Scientist: The target is cytochrome c from Desulfuromonadales: MNKSILFFSLFFLLAVQGQANEAPSLSLGKTLFESTELGSKGKSCQTCHSQGKGLDMIGDFNDEELKDIINACLRDALGGKLISVESQEMVALLAYVRKFQKR

The starting binder is a nanobody: EVQLVESGGGLVQPGGSLRLSCTTSTSISLIAIMGWYRQAPGKQRELVASISSSGRTNYADSMKGRFTISRDNARNTVFLEMNNLTTEDTAVYYCNARGLSGGSGYFNYWGQGTQVTVSS

Folding the sequences together gives this model.
């Protein structure tokens, strides 16, 4: 019992060591936001939006609209491919981009 | 600055059809979301339809099946095809363009509006 609970707790800790409810998604979002490998132009989201530049008013977009905007920037600004709006990557990018929202 | 010019409004009988056009002063392929909103006298402006640069559309529930939004990037134009119009559709229709520019940030531009009047 104790060893199984401790081992189960350690195993769950490892499974959720990415700070389960928030940090894994934000950590992946930050990685993707800073990545120059999402497209062919050697640029990242951060190249144009360093420190959230220009993202303070994105509260005017609902999630579906903002996901479409993210894909438009991936395609047109970065020279990359669209990512599924339901993907873990899109959800992470959305969450990270929303952290710069002031409203 | 993006300028939006609406056209295609006018007077139409119930059951009729109209096609609204909105032409932009800059390339529409660079605008993330284009849309149509309307405002009847004494009411708040409401979404009719929007379309993203990827072609994803969104319609207000009451417009589904009667209205179709489309965009033509080569002509810098977004369209709203309105069918089976009723007097409830009488309003000023506004074109809207929203997005994020490549580094300068959020933008939200509105046209001046075009009147649609549905009456017998």
């Amino acid at each position: 019992m104790n060893k199984s609970i401790l081992f189960f707790s350690l195993f769950f800790l490892l499974a959720v060591q990415g700070q389960a409810n928030e940090a894994p998604s934000l950590s992946l979002g930050k990685t993707l936001f800073e990545s120059t490998e999402l497209g062919s132009k050697g640029k990242s989201c951060q190249t144009c939006h360093s420190q959230g530049k220009g993202l303070d008013m994105i509260g005017d977009f609902n999630d579906e609209e903002l996901k479409d905007i993210i894909n438009a920037c991936l395609r047109d600004a970065l020279g990359g491919k669209l990512i599924s709006v339901e993907s873990q990557e899109m959800v992470a990018l959305l969450a990270y981009v929303r952290k710069f929202q002031k409203r | 600055e993006v300028q939006l010019v609406e056209s295609g409004g006018g007077l139409v009988q119930p059951g009729g059809s109209l096609r609204l056009s909105c032409t932009t002063s800059t390339s529409i392929s660079l605008i993330a979301i284009m849309g149509w909103y309307r405002q009847a006298p004494g009411k708040q402006r409401e979404l009719v339809a929007s379309i993203s640069s990827s072609g994803r559309t969104n319609y207000a529930d009451s417009m589904k099946g009667r209205f179709t939004i489309s965009r033509d990037n080569a002509r810098n134009t977004v369209f709203l095809e309105m069918n089976n119009l009723t007097t409830e559709d009488t309003a000023v229709y506004y074109c809207n363009a929203r997005g994020l520019s490549g580094g300068s940030g959020y933008f939200n531009y509105w046209g001046q509006g075009t009147q649609v009047t549905v009456s017998s």

How does it sit?

Colleague: Every structure and outcome here is computed, not measured, and numbering runs sequentially along each chain. In the binder's CDR1, Ala32 and Ile33 rest on target Ile69, with Ile33 also meeting Phe61 and Glu65. Ser52 and Arg56 of CDR2 lie against target Asp68. In CDR3, Arg98, Leu100 and Tyr106 cover target residues from Gly54 to Ile69.

Scientist: Summarise the effect of a binder with glutamate in place of Ile33, asparagine in place of Ser54 and tryptophan in place of Arg98.

Colleague: Reduced predicted binding, with no reliable pose. Ile33 offers nonpolar packing, Arg98 a salt bridge to target Glu65, and Ser54 only grazes target Asp68. Glutamate may be repelled here and tryptophan cannot form the bridge, but the three effects are inseparable.

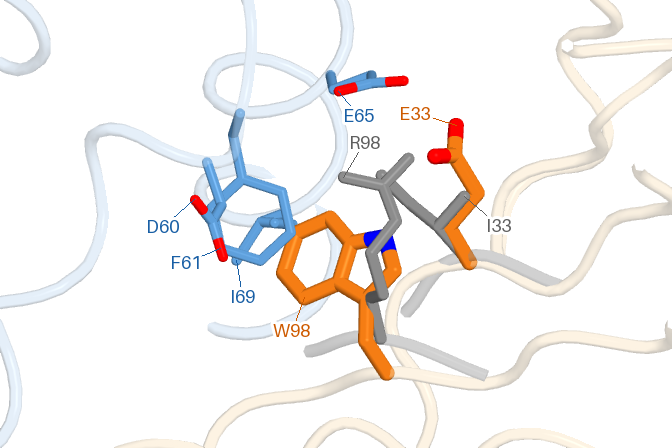
Tryptophan in place of Arg98 and glutamate in place of Ile33, overlaid on the earlier pose, with old side chains gray, new ones orange, and target Asp60, Phe61, Glu65 and Ile69 blue. The close-ups each come from a single predicted structure, whose polar contacts are dashed; the text counts only contacts that most of the models share.

Scientist: Is binding preserved, improved or reduced with isoleucine in place of Ser53, in CDR2?

Colleague: Preserved, as modelled. Serine skims target Ala72 and Arg75. Isoleucine packs against Ala72, but binder Ile33 loses target Ile69, perhaps cancelling the gain.

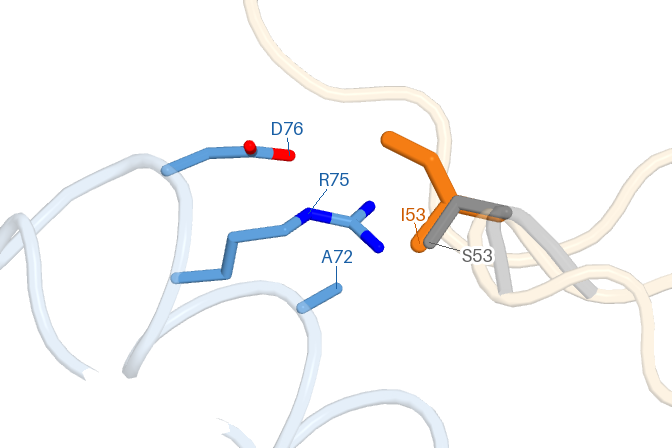
Isoleucine in place of Ser53, near target Ala72 and Arg75.

Scientist: Predict target engagement with arginine in place of Leu100.

Colleague: Probably weaker, and no convincing pose emerges. Leucine sits against target Leu55, Ile58 and Ile69, a greasy patch that likely suits a charge poorly.

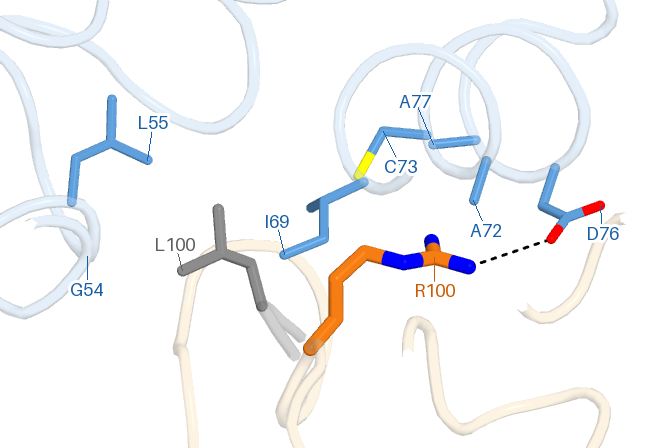
Arginine in place of Leu100, near target Leu55 and Ile69.

Scientist: What follows from lysine in place of Ser52, asparagine in place of Arg56 and threonine in place of Gly102?

Colleague: Reduced predicted binding, without a dependable pose. In the baseline, Ser52 and Arg56 touch target Asp68, the arginine through a salt bridge, while Gly102 in CDR3 brushes target Cys48 and His49. Losing the bridge may matter, but this candidate isolates nothing.

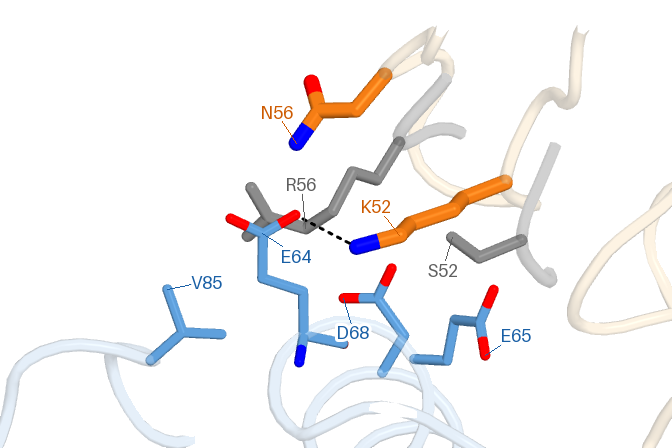
Lysine in place of Ser52 and asparagine in place of Arg56, near target Glu64, Glu65 and Asp68.

Scientist: How does binding fare with valine in place of Arg98?

Colleague: The prediction is reduced binding and an uncertain pose. Arginine hydrogen-bonds to the target's Asp60 backbone, lies on Phe61 and pairs with Glu65. Valine has neither the reach nor the charge.

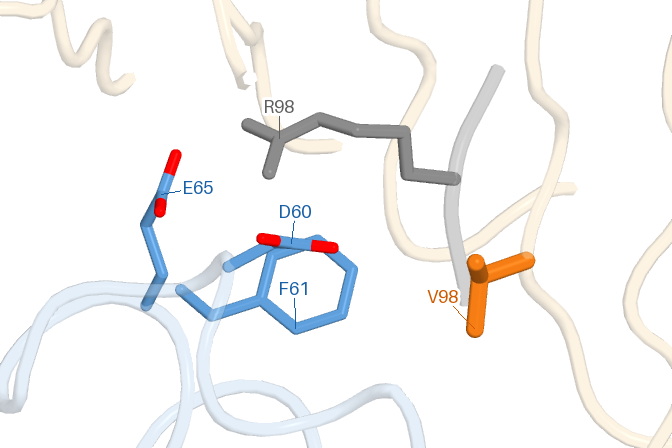
Valine in place of Arg98, near target Asp60, Phe61 and Glu65.

Scientist: What would threonine in place of Ser101 do to engagement?

Colleague: Probably nothing. This CDR3 serine only grazes target His49, and threonine makes no lasting contact. The starting design remains the baseline.

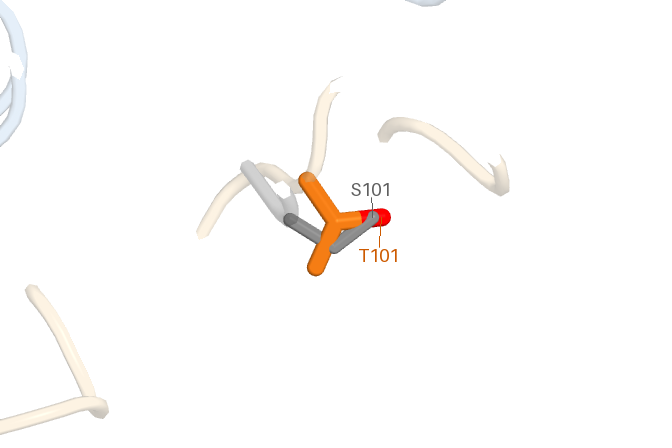
Threonine in place of Ser101, with no target residue close enough to draw.

Scientist: Sum up asparagine in place of Gly99, in CDR3.

Colleague: Enhanced predicted binding, so this becomes the baseline. Both residues merely brush target Phe61, but the pose shifts. Binder Ser50 gains a hydrogen bond to target Glu65, and Arg56 a salt bridge to target Glu64. Leu100 reaches target Phe61 as Tyr106 leaves it. The benefit seems indirect, perhaps because replacing flexible glycine reshapes the loop.

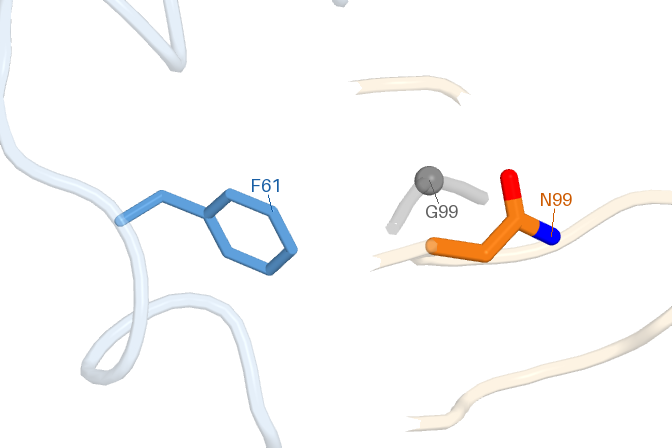
Asparagine in place of Gly99, beside target Phe61.

Scientist: Does binding hold, rise or fall with phenylalanine in place of Tyr106?

Colleague: It falls sharply in the prediction, leaving no trustworthy pose. Tyrosine packs against target Met57 and hydrogen-bonds to Asp60. Phenylalanine lacks only the hydroxyl, which points to that bond.

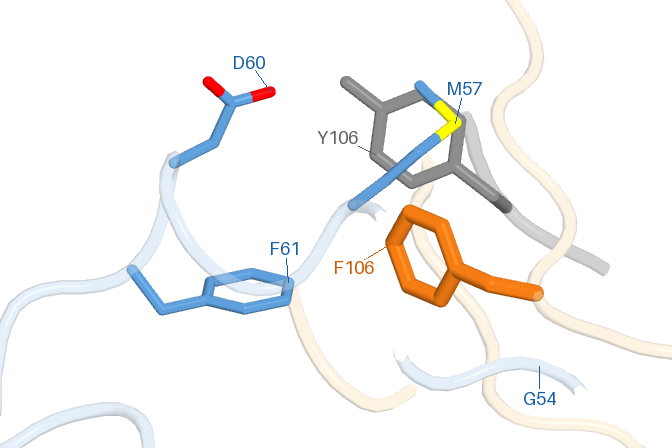
Phenylalanine in place of Tyr106, near target Met57, Asp60 and Phe61.

Scientist: Predict engagement with aspartate in place of Ser53.

Colleague: Probably stronger, and the mutation is kept. Serine has no steady contact in this baseline, whereas aspartate forms a salt bridge with target Arg75. Since isoleucine made little difference, charge is the likely reason.

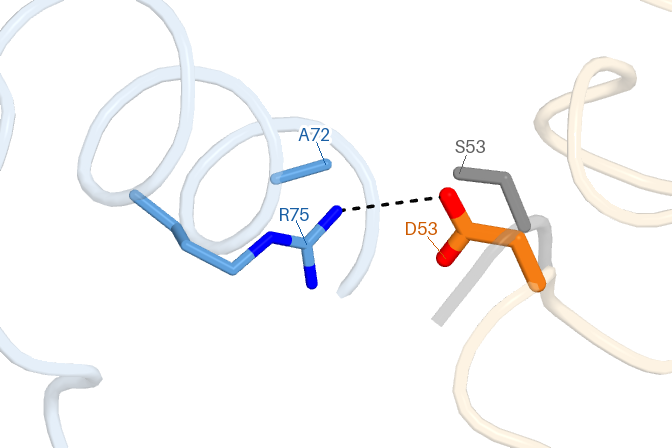
Aspartate in place of Ser53, near target Ala72 and Arg75.

Scientist: What is the consequence of alanine in place of Gly102?

Colleague: Enhanced modelled binding, giving a new baseline. Glycine makes no persistent contact, and alanine just grazes target Ala77. Binder Tyr106 gains packing on target Asp60, while Ile33 loses target Ile69 and Leu100 loses target Ile58. These contacts don't clearly explain the gain.

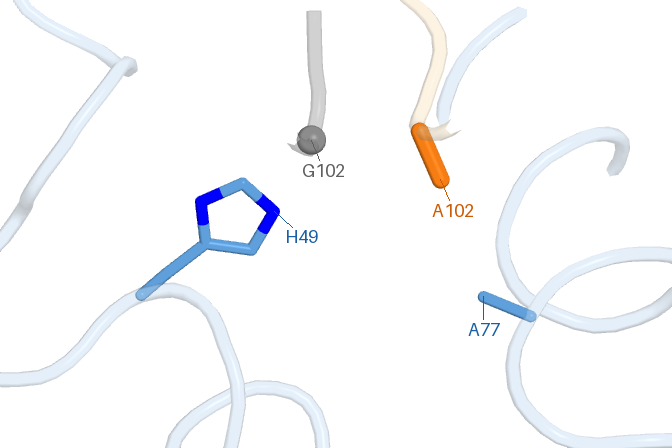
Alanine in place of Gly102, near target His49 and Ala77.

Scientist: On this baseline, is binding preserved, improved or reduced with phenylalanine in place of Tyr106?

Colleague: Greatly reduced, by prediction. The ring still lies against target Met57, Asp60 and Phe61, but its hydrogen bond to Asp60 disappears, as does one from binder Ser52 to target Asp68. Packing alone appears insufficient.

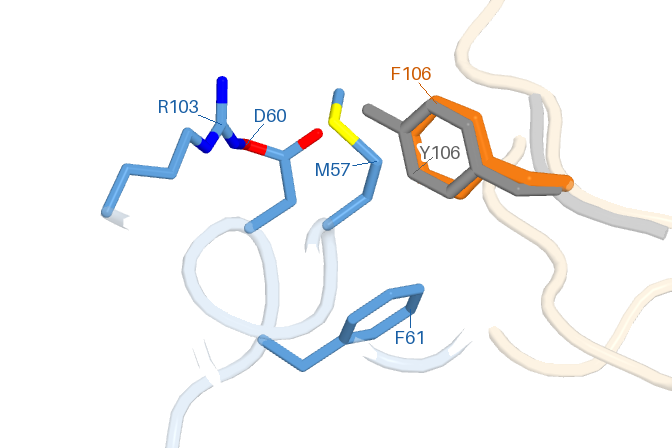
Phenylalanine in place of Tyr106, near target Met57, Asp60, Phe61 and Arg103.

Scientist: What do you expect from valine in place of Asn108, in CDR3?

Colleague: Probably weaker engagement. Asparagine lightly touches target Asp60, and valine loses that contact. Although Ile33 regains target Ile69 and Ala102 meets target Cys48, a polar neighbour may suit Asp60 better.

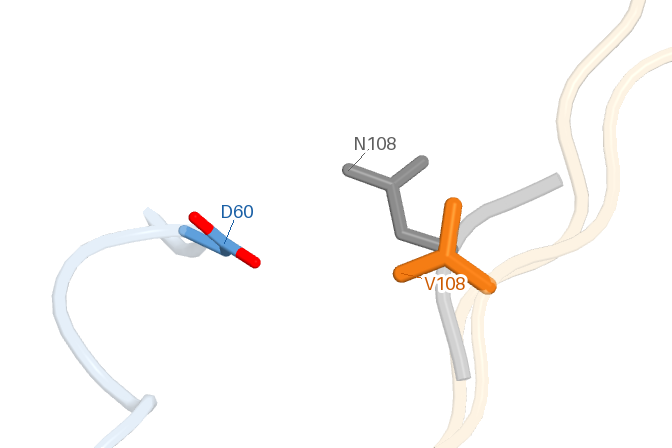
Valine in place of Asn108, near target Asp60.

Scientist: Summarise isoleucine in place of Arg98.

Colleague: Much lower predicted binding, with no credible pose. Like valine, isoleucine cannot supply arginine's bonds to target Glu65 and the Asp60 backbone.

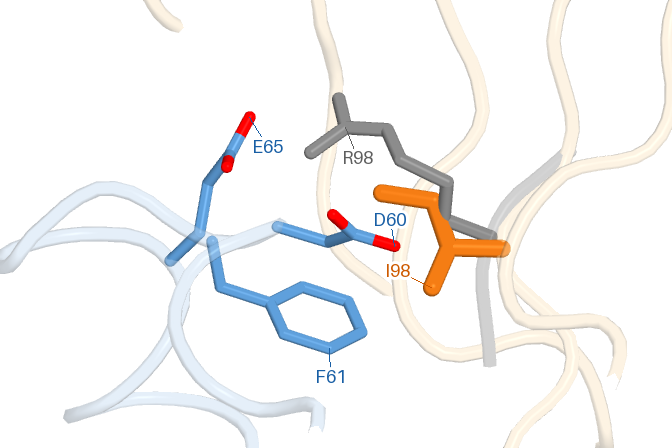
Isoleucine in place of Arg98, overlaid on the earlier pose, near target Asp60, Phe61 and Glu65.

Scientist: How does binding respond to serine in place of Leu30, valine in place of Ala32 and threonine in place of Ser54?

Colleague: It is predicted to improve, and all three join the baseline. Position 30 in CDR1 has no steady contact either way. Valine extends alanine's packing on target Ile69 to Asp68 and Ala72, and position 54 trades a glancing contact with target Asp68 for others with Arg75 and Leu82. Ile33 recovers target Ile69, while Ser52 loses its hydrogen bond to target Asp68. Valine's fit is suggestive, but the credit belongs to the set.

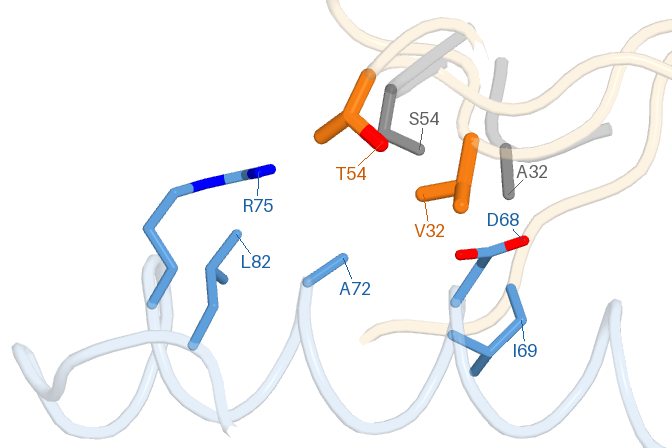
Valine in place of Ala32 and threonine in place of Ser54, near target Asp68, Ile69, Ala72, Arg75 and Leu82.

Scientist: Predict engagement with asparagine in place of Arg56.

Colleague: Probably weaker. Arginine forms salt bridges with target Glu64 and Asp68, bonds to the Glu64 backbone and rests on Val85. Shorter, neutral asparagine hydrogen-bonds to and packs against Asp68 alone, and binder Val32 slips off that residue. Length and charge both seem useful.

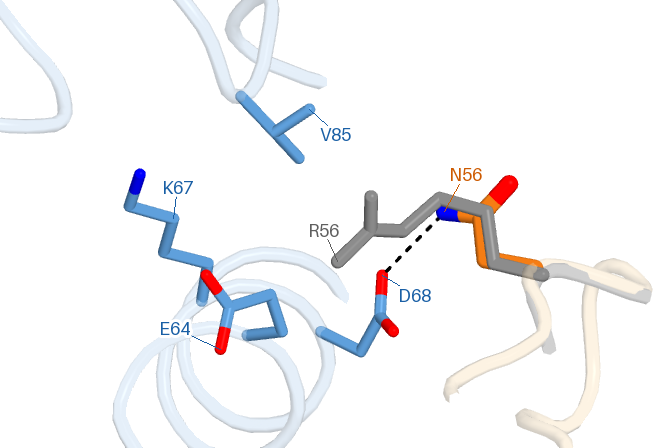
Asparagine in place of Arg56, near target Glu64, Asp68 and Val85.

Scientist: What is the effect of tyrosine in place of Asn99?

Colleague: Reduced computed binding. Asparagine skims target Phe61 and Ile69, tyrosine only Ile69. So small a contact change explains little, though the ring may suit the loop's shape less well.

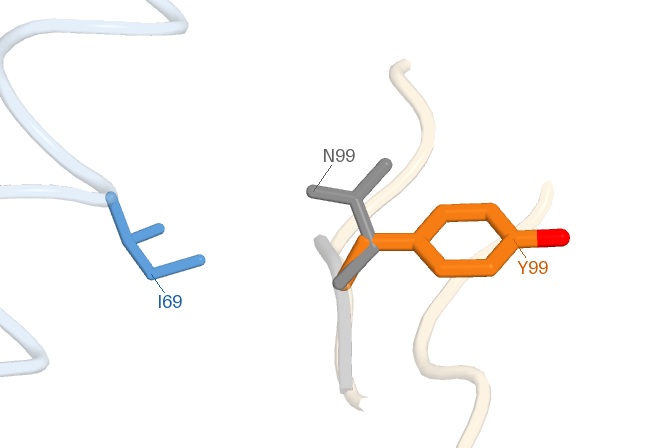
Tyrosine in place of Asn99, beside target Ile69.

Scientist: Is binding maintained, raised or lowered with tyrosine in place of Arg98?

Colleague: Lowered greatly, as modelled. Tyrosine packs against target Met57, Phe61 and Ile69, but the bonds to Asp60 and Glu65 vanish and the pose moves. Binder Leu100 swaps target Ile69 for Ala72 and Cys73, Ser104 meets target Cys48, and Val32 and Ile33 each lose a contact. New packing apparently cannot replace arginine's polar bonds.

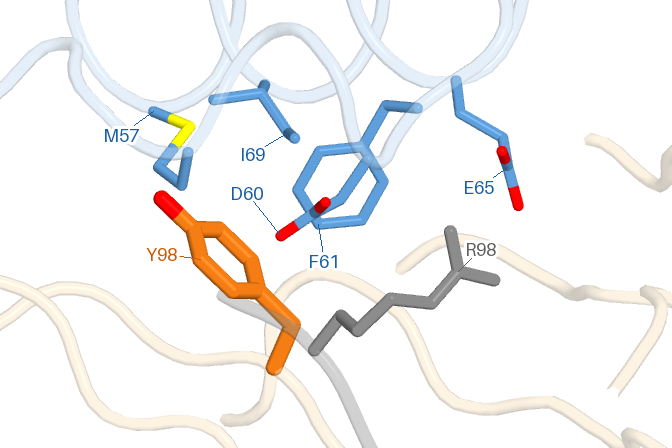
Tyrosine in place of Arg98, near target Met57, Asp60, Phe61, Glu65 and Ile69.

Scientist: How would phenylalanine in place of Val32 affect engagement?

Colleague: Probably weaken it. Phenylalanine keeps target Ile69 and Ala72 but loses Asp68, suggesting that compact valine fits this helix better.

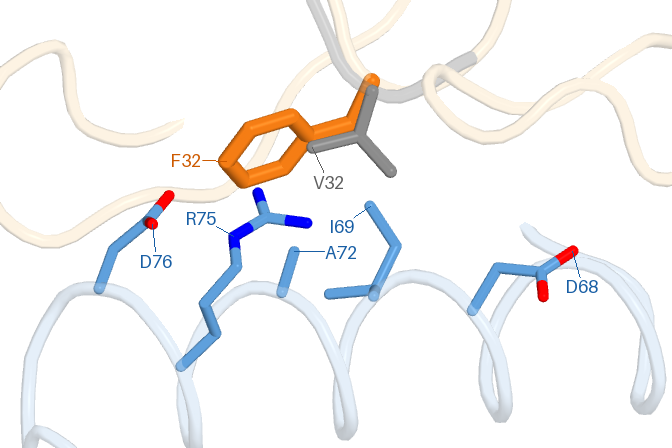
Phenylalanine in place of Val32, near target Asp68, Ile69 and Ala72.

Scientist: Which design is best overall?

Colleague: The one carrying Ser30, Val32, Asp53, Thr54, Asn99 and Ala102. Its predicted binding is far better than the starting design's, with a confidently modelled interface.

Its sequence is: EVQLVESGGGLVQPGGSLRLSCTTSTSISSIVIMGWYRQAPGKQRELVASISDTGRTNYADSMKGRFTISRDNARNTVFLEMNNLTTEDTAVYYCNARNLSAGSGYFNYWGQGTQVTVSS

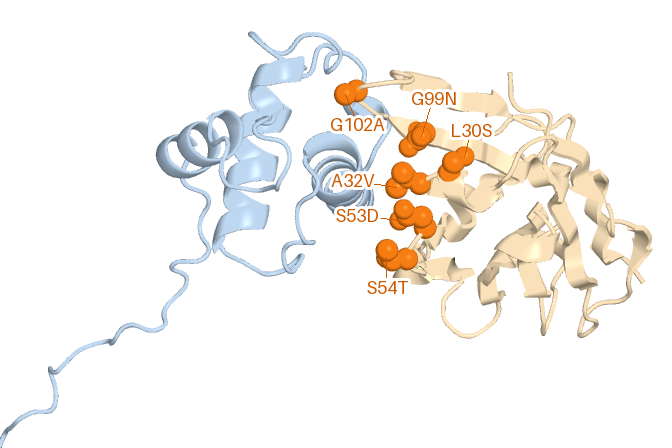
The final complex, with the target pale blue, the binder pale orange and side chains that differ from the start as orange spheres.

Scientist: What does this target want from a binder?

Colleague: The predictions favor a nonpolar centre ringed by matched charges and hydrogen bonds. Binder Val32, Ile33 and Leu100 cover target Ile69 and, between them, Phe61 and Ala72. Arg98 pairs with target Glu65, Arg56 with target Glu64 and Asp68, and Asp53 with target Arg75. Tyr106 and Asn108 hydrogen-bond to target Asp60, Ser50 to target Glu65, and Asn58 to target Asn62. Asparagine at 99 and alanine at 102 are preferred to glycine, possibly for loop shape.

The predictions argue most strongly against replacing the binder's Arg98 or removing its Tyr106 hydroxyl. They also disfavor asparagine at 56, a positive charge at 100, valine at 108, and bulky rings at 32 or 99.